Binding Carbonic Anhydrase with a Minibinder

The target is carbonic anhydrase from Dialister: MHTSEIVLQTLKEGNAAYVKSGAFAGDISSEKRLALTAGQSPRAVVITCADSRVIPEVIFSCGLGELFTIRIAGNVIDSHQLGSIEYAVSHLKTPLVVILGHTGCGAVQATLHGEADGHIRYIVDTIRKAIGEEKDPRAACHRNVLCAGKEIRAAFSAEEDPLLREEQVACAVYDIETGKVEWLDEDD

The starting binder has 63 residues: MSSEEQILANLDLIQIKANSAERVAQRMQESGDPSEKDIQLVRFLLEMIQSSAERIQEALEEQ

Folding the sequences together gives this model.
């Protein structure tokens, strides 16, 4: 079993604990905070939406230093997110990358319902390309996540000696009603 | 994937989850009345530790 699979299983168990208990198990003590002044060694990168209801550490029962968290509206990927992922994978040796969408995403809904202006259009345009002609909100959410996963793999998994193997990238969707994370297959 | 890599990854996860269990236990002690939710959470953390220990055993048996 690869390290990324072990970490992924741990995230699944952490989400199950969150759903069942409704309590937070992560270590956020002053002792942990002090220990991390020597450096960080996160087990996973999590790219997700900036939505205030989506907090990866809470969802996965992770404390300080366990996740390298990247938040951006609509969980879209451009050069800044790719640079952040590369830093964690290359410099921190983080073994797993998770792209996590969620139900009820405002950016996905804005894309489905109309045009955006100003700087929001960069997010909407990215999601539009990802979802194509899809009109169903749940399917659009899934397509957007899977497209971001493909972009991460294209950036880091295409070479003979890649920074990330394809199995080190996982795609998922958080259900804001149930608290459950659904893990996606690449062919969805 | 080497057995050594698997052993080290699972040892790291054991330490992380043991620290988490200590934090939940401290919260229970400070409250003076452990909640059922906190008790369930400690049980889940111990199950995760057990799973990691079993994976270490499997890796050692493959050496």
């Amino acid at each position: 079993m690869h390290t990324s699979e072990i970490v992924l299983q741990t995230l699944k168990e952490g989400n199950a604990a969150y759903v069942k208990s409704g309590a937070f198990a992560g270590d956020i003590s002053s002792e942990k905070r002090l220990a991390l002044t020597a450096g960080q060694s996160p087990r996973a990168v999590v790219i997700t939406c900036a939505d205030s209801r989506v907090i990866p550490e809470v969802i996965f029962s992770c404390g300080l230093g366990e996740l390298f968290t990247i938040r951006i509206a609509g969980n879209v990927i451009d050069s800044h997110q790719l640079g952040s992922i590369e830093y964690a994978v290359s410099h921190l040796k983080t073994p797993l990358v998770v792209i996590l969408g969620h139900t009820g995403c405002g950016a996905v809904q804005a894309t489905l319902h109309g045009e955006a202006d100003g700087h929001i259009r960069y997010i909407v345009d990215t999601i539009r390309k990802a979802i194509g002609e899809e009109k169903d909100p749940r399917a659009a959410c899934h397509r957007n996540v899977l497209c971001a996963g493909k972009e991460i793999r294209a950036a880091f998994s295409a070479e003979e000696d890649p920074l990330l193997r394809e199995e080190q990238v996982a795609c998922a969707v958080y259900d804001i009603e149930t608290g459950k994370v659904e893990w996606l297959d690449e062919d969805d | 994937m080497s057995s050594e890599e698997q052993i080290l990854a699972n040892l790291d996860l054991i330490q992380i989850k043991a620290n988490s269990a200590e934090r939940v236990a401290q919260r229970m002690q400070e409250s003076g009345d452990p909640s059922e939710k906190d008790i369930q959470l400690v049980r889940f953390l111990l199950e995760m530790i057990q799973s990691s220990a079993e994976r270490i055993q499997e890796a050692l048996e493959e050496q």

Every structure and every change in binding described here is a computed prediction, not a measurement.

Problem: Should M1D+A9L be considered a gain-of-binding mutant?

Solution: Yes, it is predicted to gain a great deal, and it becomes the reference. The starting binder has no reliable placement on the target. Now Asp1, at the binder's tip, lies against target His2 and hydrogen-bonds to Thr3. Leu9, in the first helix, reaches target Thr3, Ile6, Val7 and Arg43. A polar anchor beside a larger hydrophobic side chain plausibly settles the binder, though their shares cannot be separated.

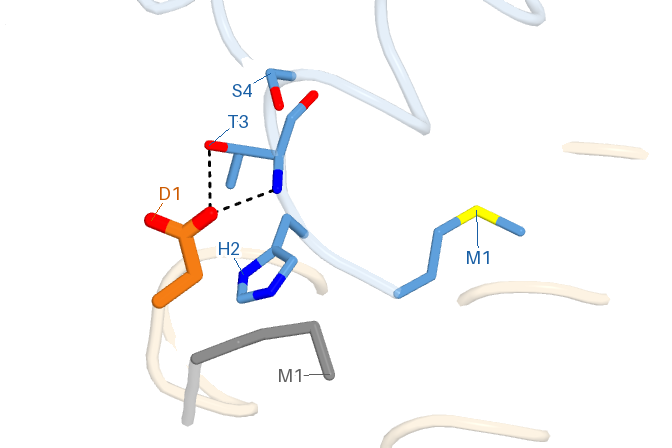
M1D near target Met1, His2, Thr3 and Ser4, with the old side chain gray, the new one orange and target residues blue. These views use one predicted model apiece and draw its polar contacts as dashes; a bond that most other predictions lack is treated as absent in the text.

Problem: How does S20Y+R55Y bind compared with the reference?

Solution: Much more weakly, by prediction, with no dependable docking. In the reference, Ser20 hydrogen-bonds to the backbone of target Ala25, while Arg55, in the second helix, touches target Ile6 and forms a salt bridge with Glu13. Tyrosine is bulky for the first role and lacks the charge for the second.

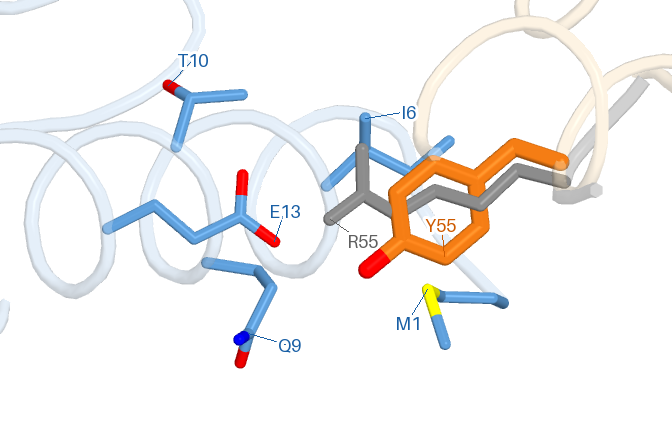
R55Y near target Ile6, Gln9, Thr10 and Glu13.

Problem: What consequence does D1M+F44A have for binding?

Solution: Predicted binding becomes weaker. Methionine still touches target His2 and Thr3 but loses the hydrogen bonds of Asp1. In the second helix, Phe44 covers target Ala17 and Lys20, whereas alanine reaches only Ala17. Binder Leu13 also leaves target Thr10. Either mutation could be responsible.

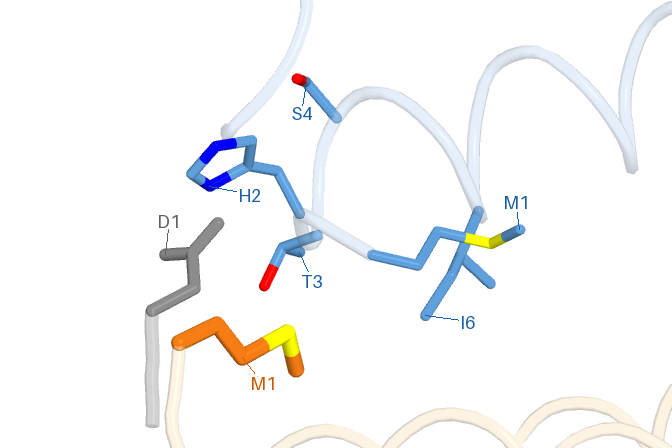
D1M near target His2, Thr3 and Ser4.

Problem: Briefly, what does L9E+S20T do to binding?

Solution: It severely impairs predicted binding, leaving the placement uncertain. Glutamate puts a charge where Leu9 meets target Ile6 and Val7, which is probably costly. Threonine keeps the hydroxyl of Ser20, but its extra methyl might crowd target Ala25.

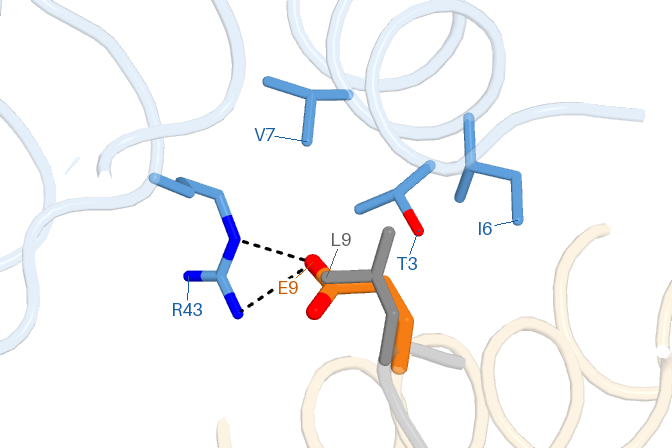
L9E near target Thr3, Ile6, Val7 and Arg43.

Problem: What is the expected binding outcome of K37T+L45R?

Solution: Probably much diminished binding, as no convincing complex emerges. Both sites are in the second helix. Lys37 only grazes target Ser21, Gly22 and Ala23, while Leu45 rests on target Ala25. A long, charged arginine against that small nonpolar residue is the likelier culprit.

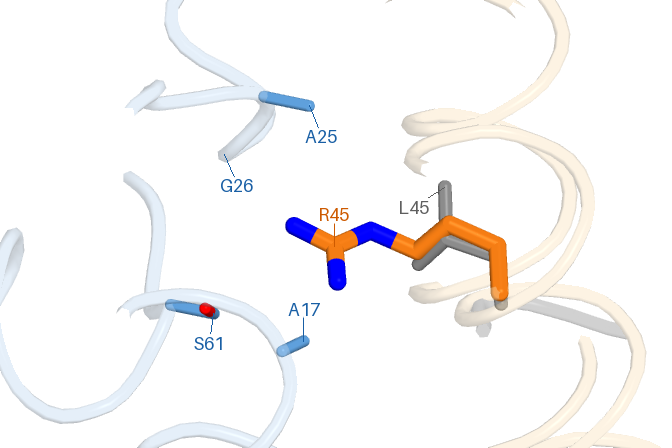
L45R near target Ala17, Ala25, Gly26 and Ser61.

Problem: Does D1K+R23H represent an improvement in binding?

Solution: No, it is a large predicted regression. Lysine reverses the charge of Asp1 and holds no steady contact. In the first helix, Arg23 touches target Ser29 and forms salt bridges with Asp27 and Glu31, but the shorter, mostly neutral histidine merely touches Asp27. Binder Gln6 gains packing on target Met1, while binder Ile16 leaves target Glu66.

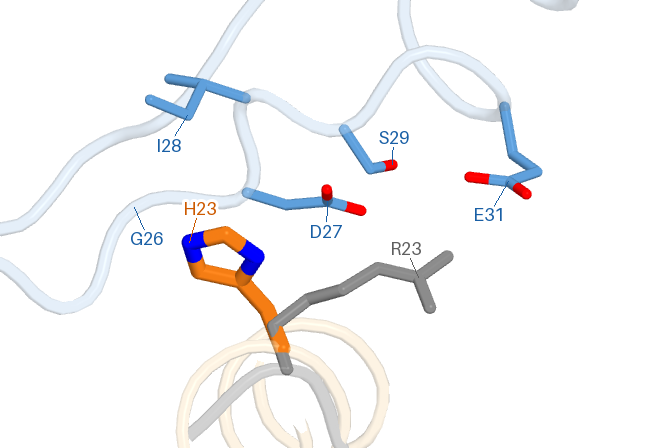
R23H near target Asp27, Ser29 and Glu31.

Problem: Should D1E+L9K+I16G be considered a gain-of-binding mutant?

Solution: No, it is predicted to lose heavily and has no settled position. Glutamate lengthens the side chain that bonds to target Thr3, and lysine brings positive charge near target Ile6, Val7 and Arg43. Glycine removes the side chain resting on target Glu66 and may loosen the first helix.

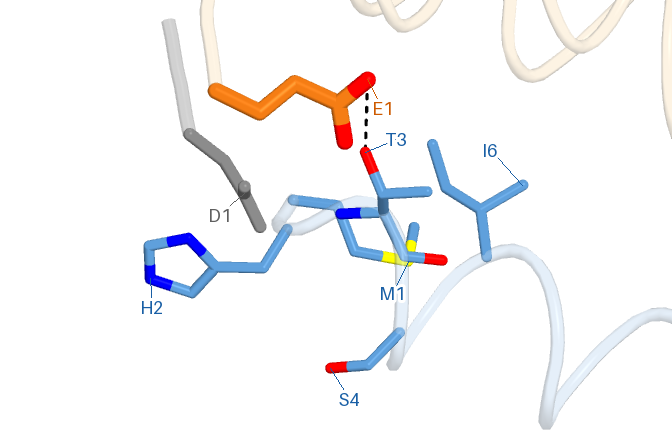
D1E near target Met1, His2, Thr3 and Ser4.

Problem: How does L9V+S51L bind compared with the reference?

Solution: It is predicted to bind more weakly. The shorter valine keeps target Thr3 but loses Ile6, Val7 and Arg43, suggesting that leucine's reach matters. In the second helix, Ser51 only brushes target Glu13. Leucine presses against it, but a hydrocarbon is a poor partner for a carboxylate.

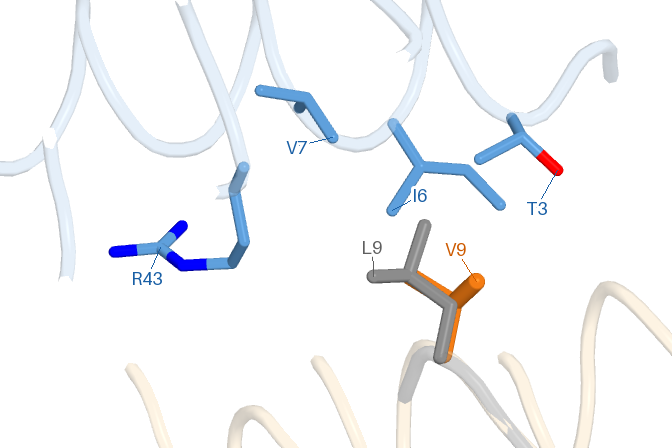
L9V near target Thr3, Ile6, Val7 and Arg43.

Problem: What consequence does D1Y+R27W+R55S have for binding?

Solution: Predicted binding becomes far weaker, and the docking is unreliable. The mutant replaces Asp1, which bonds to target Thr3, Arg27, which bonds to the backbone of target Phe24, and Arg55, which pairs with target Glu13. Aromatic rings and a short serine are unlikely to reproduce those polar links.

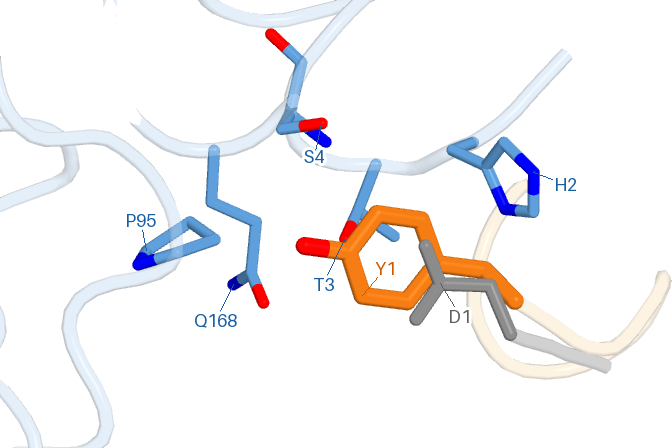
D1Y, laid onto the earlier design's pose, near target His2, Thr3, Ser4, Pro95 and Gln168.

Problem: Briefly, what does R23N+F44M do to binding?

Solution: It has essentially no predicted effect, so the reference stays. Asparagine trades the salt bridges of Arg23 for a hydrogen bond to target Asp27. Flexible methionine keeps the contacts of Phe44 with target Ala17 and Lys20 and adds Ala16. Binder Gln40 gains packing on target Lys20, while binder Lys17 loses its salt bridge to target Glu66. Gains and losses may cancel.

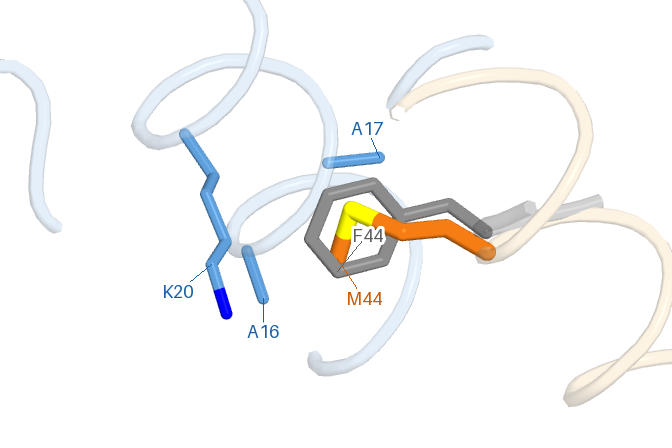
F44M near target Ala16, Ala17 and Lys20.

Problem: What is the expected binding outcome of S3K+Q6E+F44A?

Solution: Probably unchanged binding, and the mutant is set aside. Binder position 3 makes no lasting contact either way. Glu6 stays on target Ile6 but loses the hydrogen bond from Gln6 to the backbone of target Met1. Ala44 again gives up target Lys20, while Asp1 gains a salt bridge with target Arg165. Since F44A is tolerated here, losing Asp1 may explain D1M+F44A, although compensation is possible.

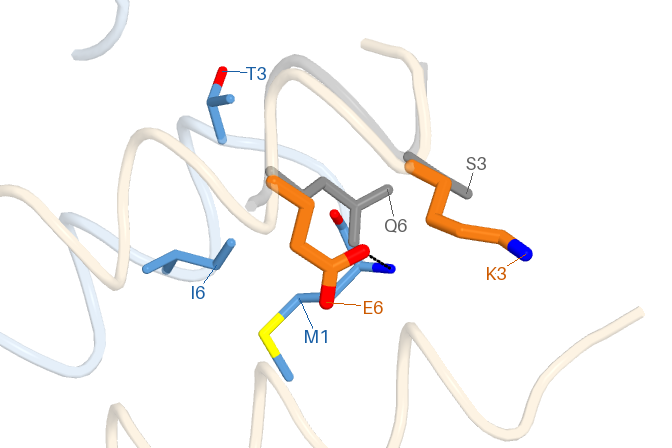
Q6E and S3K near target Met1, Thr3 and Ile6.

Problem: Does L41Y+F44L represent an improvement in binding?

Solution: No, the prediction is a steep regression. In the second helix, Leu41 touches target Ser21, Ala23 and Ala25, whereas tyrosine shifts to Ala17, Phe24 and Ala25. Leu44 preserves the contacts of Phe44. Elsewhere, binder Ile16 and Lys17 lose target Glu66, and Arg27 loses its bond to target Phe24. The bulky tyrosine may be levering the binder out of position.

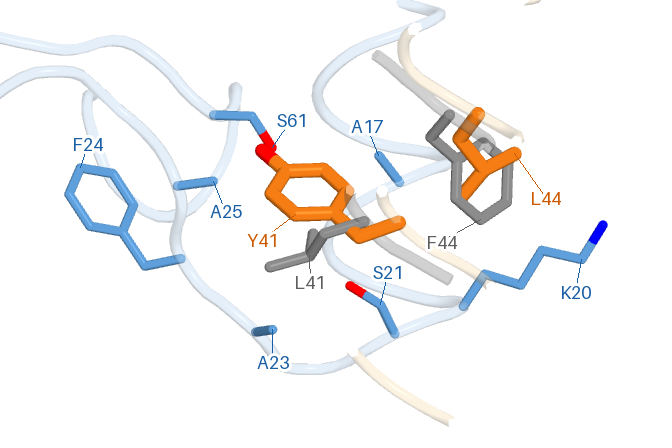
L41Y and F44L near target Ala17, Lys20, Ser21, Ala23, Phe24 and Ala25.

Problem: Should Q6Y+R27K be considered a gain-of-binding mutant?

Solution: No, predicted binding falls sharply, with no trustworthy placement. Both first-helix residues hydrogen-bond to the target backbone in the reference, Gln6 at Met1 and Arg27 at Phe24. Tyrosine may be too large, and lysine keeps the charge but lacks arginine's reach and bonding geometry.

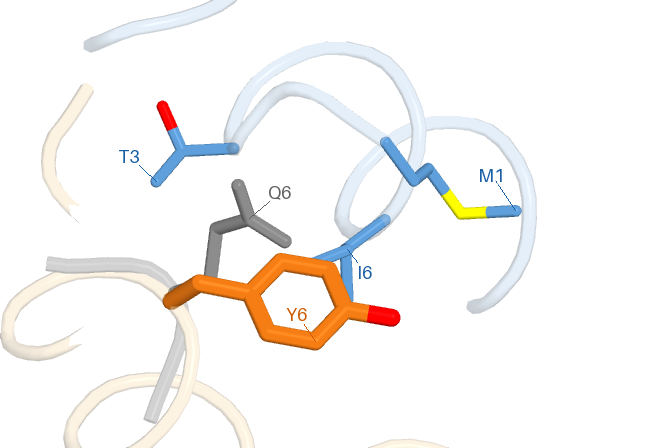
Q6Y near target Met1, Thr3 and Ile6.

Problem: How does L13F+Q40I bind compared with the reference?

Solution: It is predicted to bind more tightly and becomes the reference. In the first helix, Leu13 touches only target Thr10, while phenylalanine also covers Ile6, Val7 and Arg43, taking over Val7 from Leu9. In the second, Gln40 skims target Lys20 and Ser21, and isoleucine sits firmly against them. Phe44 also gains target Ala16. Both mutations plausibly help by burying more nonpolar surface.

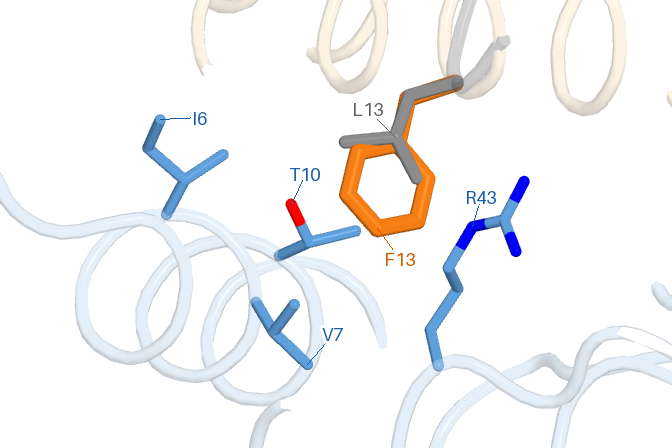
L13F near target Ile6, Val7, Thr10 and Arg43.

Problem: What consequence does E22K+L41A+F44M have for binding?

Solution: Predicted binding becomes stronger, and this mutant is carried forward as the reference. Binder position 22 has no steady contact before or after. Ala41 drops target Phe24 and barely reaches Ser21, Ala23 and Ala25, all contacts of Leu41. Met44 keeps target Ala16, Ala17 and Lys20. Binder Met48 gains target Gly14, while Ser20 loses its bond to target Ala25. Less bulk may let the second helix settle, but the contacts do not clearly explain the gain.

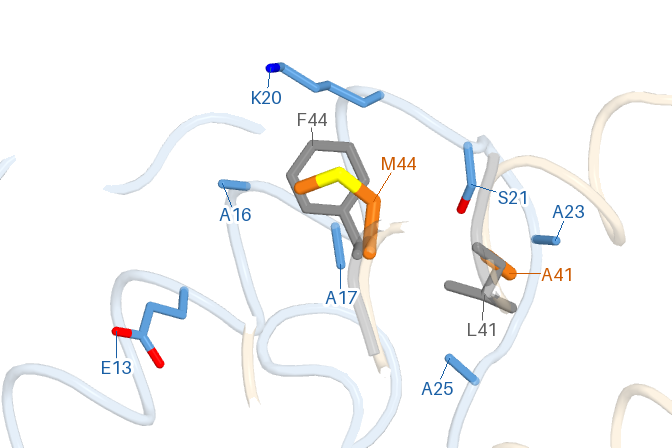
F44M and L41A near target Ala16, Ala17, Lys20, Ser21, Ala23 and Ala25.

Problem: Briefly, what does R23N+R43L do to binding?

Solution: It has no appreciable predicted effect, and the reference stands. Binder position 43 makes no steady contact with either side chain. Asn23 hydrogen-bonds to target Asp27, replacing salt bridges to Asp27 and Glu31 and a hydrogen bond to Ser29. Those salt bridges again appear dispensable when a polar link remains.

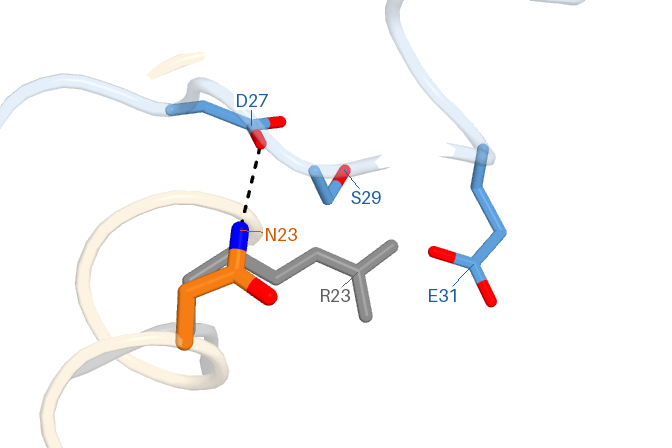
R23N near target Asp27, Ser29 and Glu31.

Problem: What is the expected binding outcome of D12A+R23L?

Solution: Probably diminished binding. In the first helix, alanine removes the salt bridge from Asp12 to target Arg43. Leu23 touches target Asp27 and Ser29 but cannot make arginine's polar bonds. Binder Ser20 and Val24 pick up target Ala25, while Ile16 leaves target Glu66. The lost polar pairings are a likely cause.

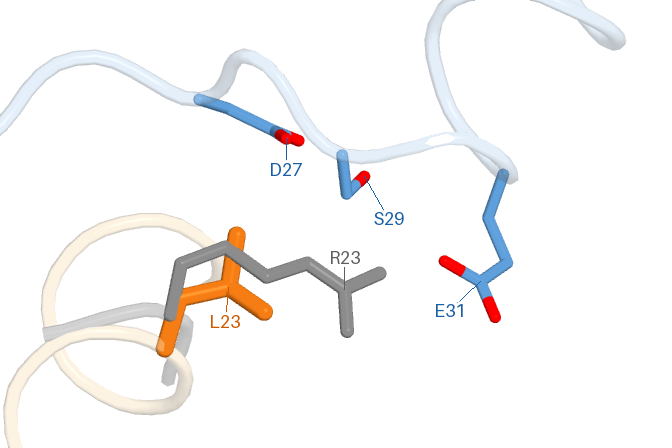
R23L near target Asp27, Ser29 and Glu31.

The best design carries M1D+A9L+L13F+E22K+Q40I+L41A+F44M. It has a confidently modelled interface and is predicted to bind far better than the start.

Its sequence is: DSSEEQILLNLDFIQIKANSAKRVAQRMQESGDPSEKDIIAVRMLLEMIQSSAERIQEALEEQ

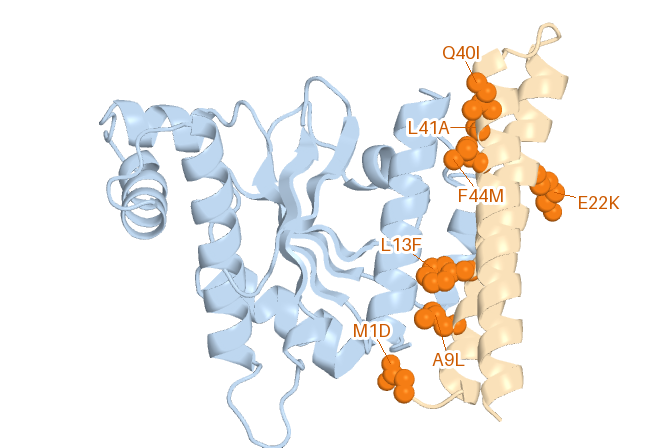
The whole final complex, with the target pale blue, the binder pale orange and side chains that differ from the start as orange spheres.

What, then, does this target want? The predictions favor large hydrophobic side chains, binder Leu9 and Phe13, on the patch formed by target Thr3, Ile6, Val7, Thr10 and Arg43. They also favor nonpolar Ile40, Met44, Leu45 and Met48 along the target stretch from Glu13 to Ala25, with room for a small residue at binder position 41.

Around this packing they favor matched polar partners: Asp1 for target Thr3, Asp12 for target Arg43, Lys17 for target Glu66, and Ser51 and Arg55 for target Glu13. Gln6 and Arg27 bond to the target backbone, and binder position 23 accepts arginine or asparagine opposite target Asp27.

The predictions discourage charged or shorter side chains at binder position 9, arginine at 45, glycine at 16, aromatic bulk at 6, 20 or 41, and replacing Asp1, Arg27 or Arg55. Because every mutant combines mutations, these preferences at individual positions remain inferences.